Student: The target is cytochrome c from Anaerolineae: MAAAGCDHRPQATTPPEATKAPEKPAMVGDVAKGEADYNQYCIACHGPGATGVQGLGKSWVTSEFIKGQTDDQLVAFIKVGRPASDPANTTGVDMPPKGGNPALNDQQLYDIVAYMRSINKP

The starting minibinder is: SEERERAHRAFGRRQMEWVRRILLRKARKKGVPPEEFERRFRAYARMVEDAQRAARMGLKIPEYAEEVQSLLNLQ

Predicted structure:
């Protein structure tokens, strides 16, 4: 039974949603501003030049964790912190959310991440 | 701007007190004499305070000797 013409109505077109958005950073960090904010808010735990303090803040210079994360992921990590109860916490010391400074805004966090990237060695 | 500067100093004092308590506990565990710990911690705290001040003023952070950076390495 061929029902010619009745089945040729165009169906509603479903455009492909497979087009990925172009790669865009959520925010662009400023290395110099990030260094200033690091030295204001992070240095007490992570030390001068982010070289680390034994049993407290880990080195950013030698960190492999940083290499495995996007900037968005690193900012999210800093916002959450790493409590001493977290199995990934190897120091036994809290890393508080935002290093203990709730006043840090998103732009400042991206700036700090840009600084972190600039000093992280291959 | 004076209120912002006071807030930075207050945050810095609280943060360093927290760091001091943690590092003192570790120093005692390792048998570091209290007066030696205080000497090491005072040097470290001065370095941190200088860096924080320089950052607020838009100045370059002074280069620190590796001995100062290693003062809190309690191994």
């Amino acid at each position: 039974m061929a029902a010619a013409g009745c089945d040729h109505r165009p169906q509603a077109t479903t455009p492909p949603e497979a087009t990925k958005a172009p790669e865009k950073p959520a925010m662009v960090g400023d290395v110099a501003k990030g260094e200033a904010d690091y030295n204001q808010y992070c240095i007490a735990c992570h030390g001068p030049g982010a070289t680390g303090v034994q049993g407290l803040g880990k080195s950013w210079v030698t960190s492999e964790f940083i290499k495995g994360q996007t900037d968005d992921q690193l900012v999210a990590f800093i916002k959450v912190g790493r409590p001493a109860s977290d199995p990934a916490n190897t120091t036994g010391v809290d890393m508080p959310p935002k290093g203990g400074n709730p006043a840090l805004n998103d732009q400042q966090l991206y700036d700090i991440v840009a600084y972190m990237r600039s000093i992280n060695k291959p | 701007s004076e209120e912002r500067e006071r807030a930075h100093r207050a945050f810095g004092r609280r943060q360093m007190e927290w760091v001091r308590r943690i590092l003192l506990r570790k120093a005692r565990k390792k048998g570091v004499p209290p007066e030696e710990f205080e000497r090491r911690f005072r040097a470290y705290a001065r370095m941190v305070e200088d860096a924080q001040r320089a950052a607020r003023m838009g100045l370059k952070i002074p280069e620190y000797a590796e001995e100062v950076q290693s003062l809190l390495n309690l191994q």

Tutor: All structures and binding outcomes here are computed, and none has been tested by experiment.

Student: What does the substitution F11T do?

Tutor: F11, in the binder's first helix, packs against the target's Y41, G100 and N101. With threonine, predicted binding is reduced. T11 only grazes N101, probably because it is too short to cover the surface the ring did.

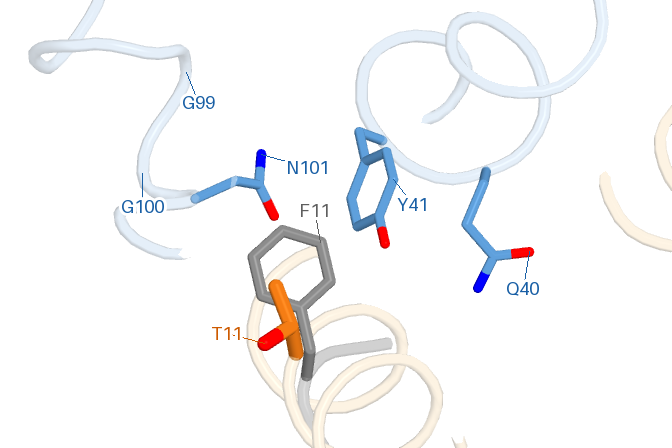
F11T near target Q40, Y41 and G99 to N101, with the old side chain gray, the new one orange and target residues blue. These views use one predicted model apiece and draw its polar contacts as dashes; the text counts only contacts that most of the models share.

Student: What about W18R?

Tutor: W18, also in helix 1, lies against the target's C45, L56 and V93. Arginine is predicted to strengthen binding, so this design becomes the baseline. R18 gives up those contacts, but hydrogen-bonds to the backbone of target D94 and rests on P96. A long, flexible hydrogen-bond donor seems to suit this loop.

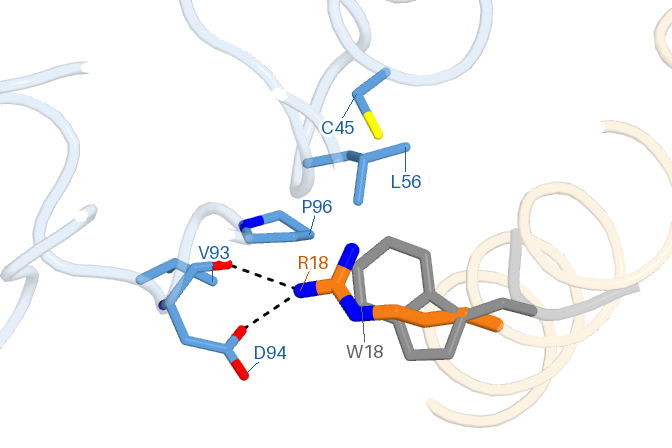
W18R with target C45, L56, V93, D94 and P96.

Student: And K26Q?

Tutor: The binder's K26 sits against target G55, and replacing it leaves predicted binding essentially unchanged. Glutamine keeps that contact and adds a hydrogen bond to the G55 backbone, so the positive charge appears dispensable. The baseline keeps lysine.

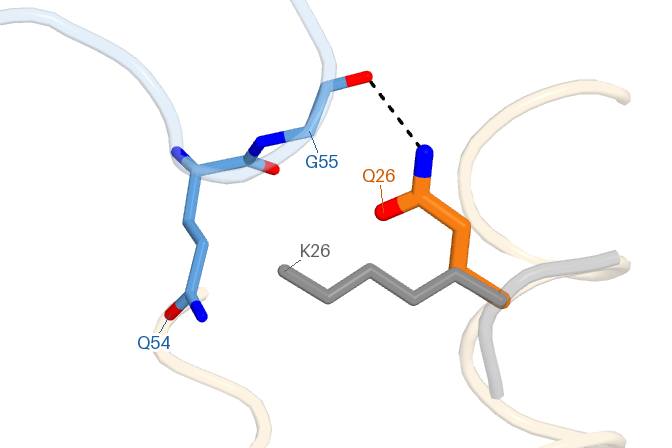
K26Q beside target Q54 and G55.

Student: How does Q52L fare?

Tutor: Q52, in helix 2, touches target Q40 and hydrogen-bonds to its backbone. Leucine is predicted to weaken binding. It cannot make that bond and settles against N39, while the binder loses some packing on target A44 and P48. That rearrangement may outweigh the hydrogen bonds gained by the binder's H8.

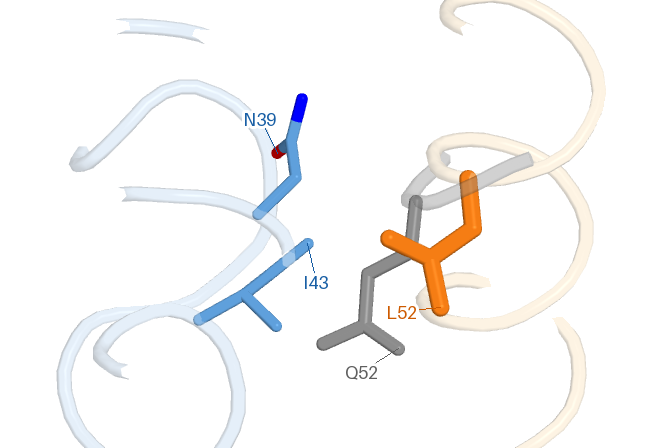
Q52L near target N39 and I43, with the old binder laid onto the new pose.

Student: What happens with H8A, A51S and N73V together?

Tutor: The binder's H8 contacts target Y41, A51 brushes N39 and I43, and N73 brushes Q54. Predicted binding is improved, and all three enter the baseline. Each new residue keeps the same partners. Elsewhere, binder L23 gains target V53 and binder Y44 gains G47 and P48, though Q52 loses its hydrogen bond. A shift in fit may be responsible, but no single substitution can be credited.

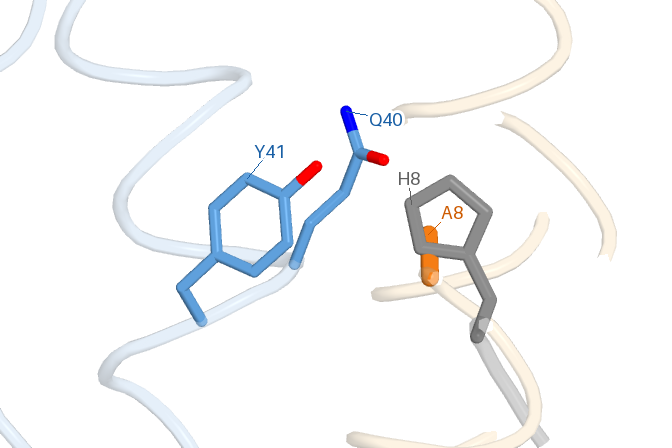
H8A beside target Q40 and Y41.

Student: What does L71V do?

Tutor: L71, in helix 3, has no lasting contact with the target. Predicted binding is about the same with valine, which makes none either, so the baseline stands.

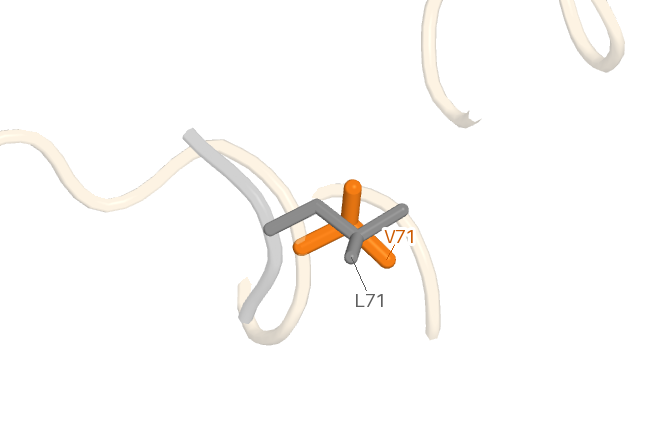
L71V, with no target residue close enough to draw.

Student: And L74Q?

Tutor: L74, in the binder's tail, only skims target Q54. The substitution leaves predicted binding effectively unchanged and is not kept. Glutamine skims the same residue, and so light a contact probably cares little about polarity.

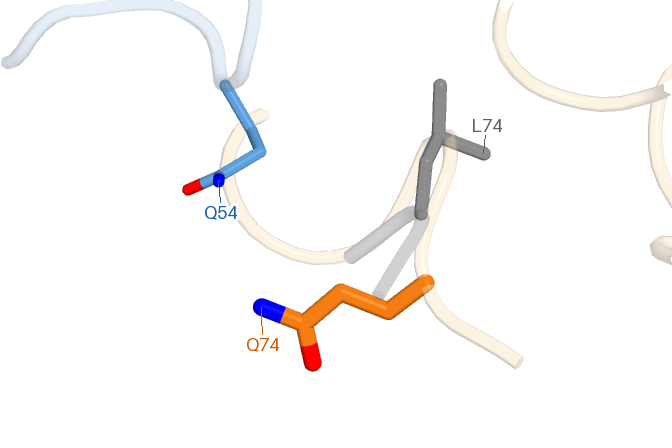
L74Q next to target Q54.

Student: What about V19F, Y44K and Y64F in one design?

Tutor: The binder's V19 packs on target A44 and L56, and its Y64 on P48. Its Y44 hydrogen-bonds to the backbone of target I43 and A44 while lying against G47, P48 and V53. Predicted binding is greatly reduced, and no reliable bound arrangement emerges. Phenylalanine might crowd position 19, and lysine cannot reproduce tyrosine's ring and hydroxyl, but the three effects cannot be separated.

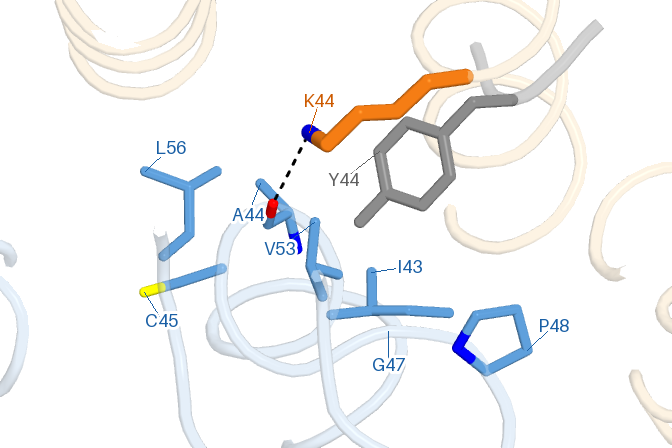
Y44K with target I43, A44, C45, G47, P48, V53 and L56.

Student: How does L23M compare with the baseline?

Tutor: L23, in helix 1, rests on target V53. With methionine, predicted binding is more or less unchanged. M23 leans on target L56 instead, apparently trading one hydrophobic contact for another. Leucine stays.

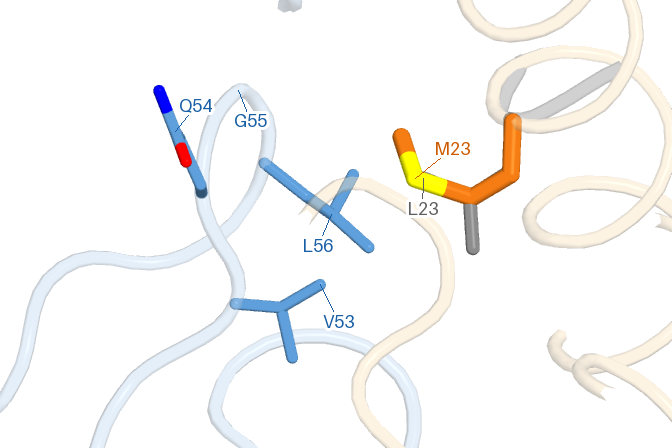
L23M alongside target V53, Q54, G55 and L56.

Student: And the combination of A8S, R56V and A65L?

Tutor: The binder's A8, R56 and A65 touch target Y41, Q40 and T51, respectively. Together the substitutions are predicted to weaken binding. S8 adds hydrogen bonds to Q40 and Y41, and L65 still meets T51, but V56 loses steady contact. The binder's Q15 also loses its bond to the Y41 backbone. These losses may outweigh the gains, though none of the three is isolated.

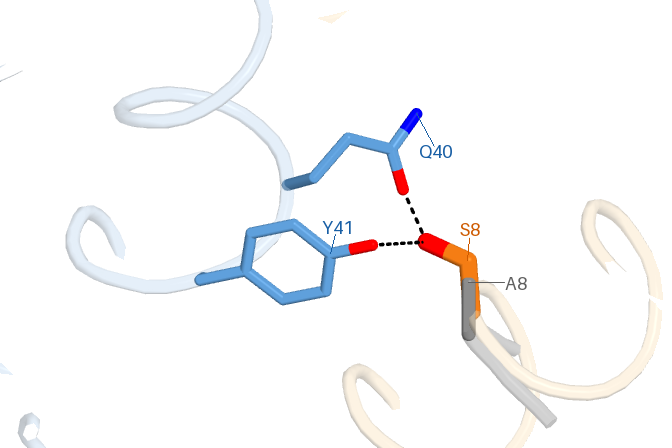
A8S beside target Q40 and Y41.

Student: What does A8V do alone?

Tutor: The binder's A8 sits against target Y41, and valine leaves predicted binding practically unchanged. It touches the same ring, suggesting that either small nonpolar side chain fits. The baseline retains alanine.

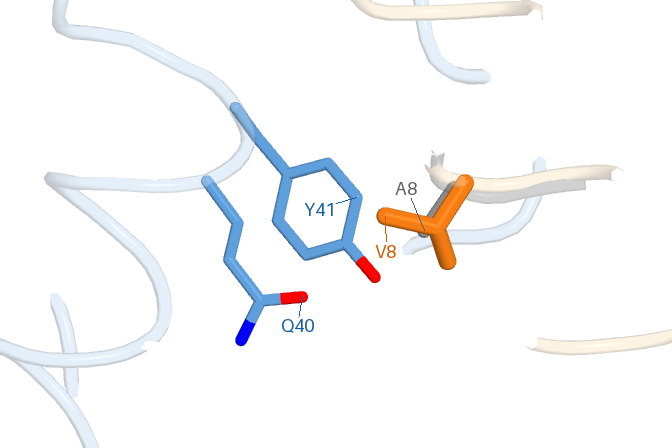
A8V beside target Q40 and Y41.

Student: What about A43L?

Tutor: The binder's A43, in helix 2, makes no steady contact with the target. Leucine is predicted to strengthen binding and joins the baseline. It makes no steady contact either, although binder A55 now reaches target Q40 and L74 packs on Q54. Leucine might steady the binder's own helices, but the contacts do not establish the cause.

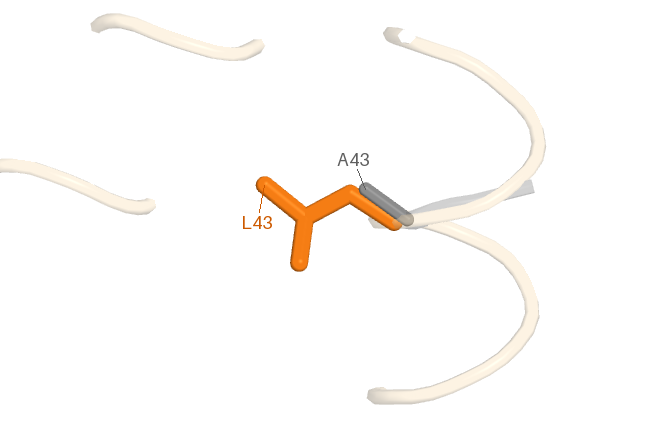
A43L, with no target residue near enough to show.

Student: And E63D?

Tutor: E63 lies in a binder loop, without a lasting target contact. Predicted binding is essentially unchanged, so glutamate stays. Aspartate preserves the charge and likewise finds no partner on the target.

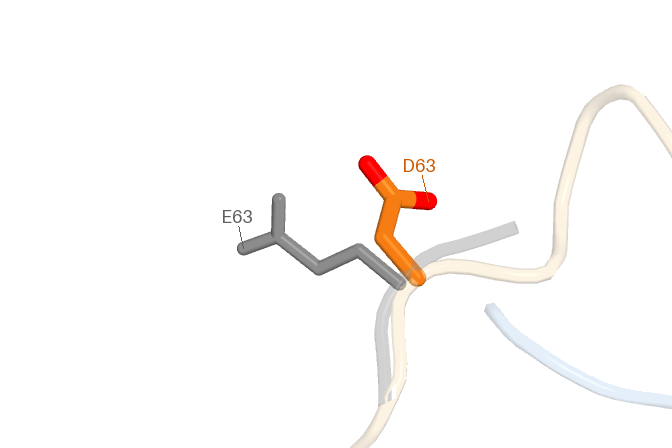
E63D, with no target residue within drawing range.

Student: What comes of F11Y, R18I and Q75R together?

Tutor: The binder's F11 covers target Y41, G100 and N101, R18 bonds to the D94 backbone, and Q75 grazes Q54. This design is predicted to weaken binding sharply. Y11 keeps Y41 and N101 but loses G100, I18 has no steady contact, and R75 still only grazes Q54. Losing arginine's hydrogen bond is a plausible cause, though the other substitutions may contribute.

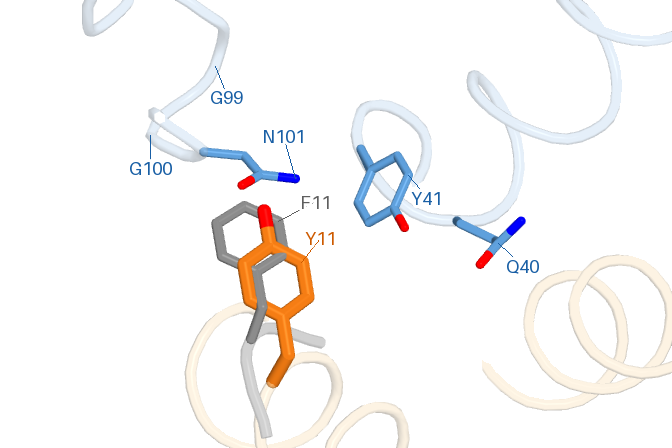
F11Y with target Q40, Y41, G99, G100 and N101.

Student: How about I61Y?

Tutor: I61, in the loop after helix 2, packs against target E35 and N39. Tyrosine reduces predicted binding. Y61 holds no steady contact, and the binder's A55 and R56 lose their packing on target A36 and Q40. The larger ring probably fits poorly, loosening this end of the interface despite gains elsewhere.

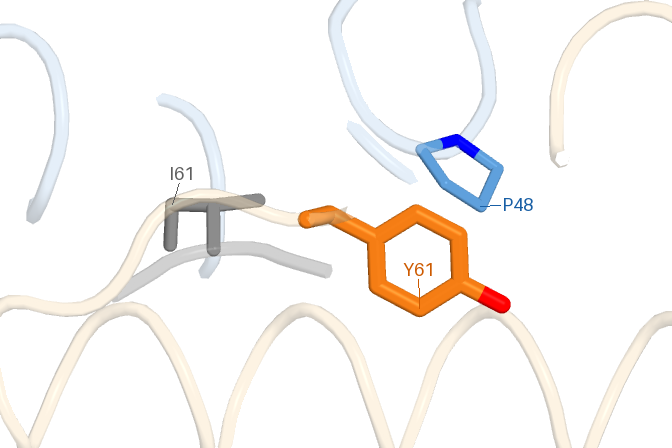
I61Y with target P48, the old binder laid onto the new pose.

Student: And Q15N?

Tutor: In the baseline, Q15 of helix 1 hydrogen-bonds to the backbone of target G99. Predicted binding is reduced with asparagine. N15 loses that bond and only brushes target Y41, A44 and C45. It has the same amide on a chain one carbon shorter, so the likely problem is reach.

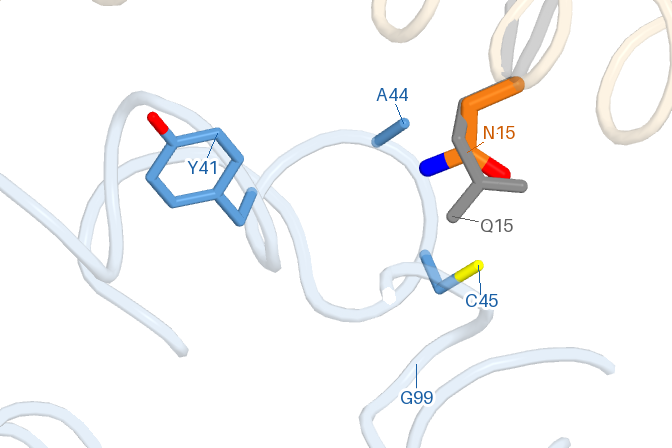
Q15N among target Y41, A44, C45 and G99.

Student: Which design is best overall?

Tutor: The one carrying H8A, W18R, A43L, A51S and N73V. Its predicted binding is greatly improved over the start, and its interface is modelled with confidence: SEERERAARAFGRRQMERVRRILLRKARKKGVPPEEFERRFRLYARMVEDSQRAARMGLKIPEYAEEVQSLLVLQ

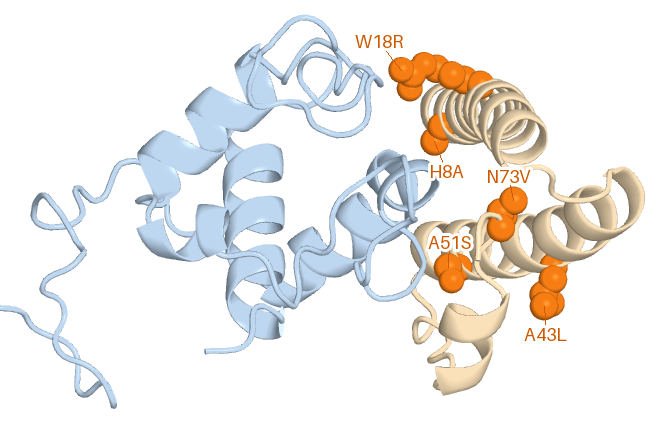
The final complex, with the target pale blue, the binder pale orange and side chains that differ from the start as orange spheres.

Student: What does this target want from a binder?

Tutor: The predictions favor nonpolar packing combined with hydrogen bonds to the target's backbone. On helix 1, that means phenylalanine at 11 over target Y41, G100 and N101, glutamine at 15 reaching G99, and arginine at 18 reaching D94. Alanine or valine serves at 8. The binder's M16, V19, I22 and L23 cover a hydrophobic patch formed by target A44, V53, L56 and V93.

On helix 2, the binder's Y44 bonds to the backbone of target I43 and A44, though its importance is never tested alone. The predictions also favor glutamine over leucine at binder position 52, isoleucine at 61 against target E35 and N39, and leucine at 43, away from the interface. Positions 23, 26, 63, 71 and 74 tolerate the substitutions tried.

They argue against shortening the side chains at 11 or 15, placing a bulky ring at 61, and making either combination that removes the binder's R18 or Y44. Extra hydrogen bonds do not by themselves improve predicted binding, so each substitution is best judged by what happens across the whole interface.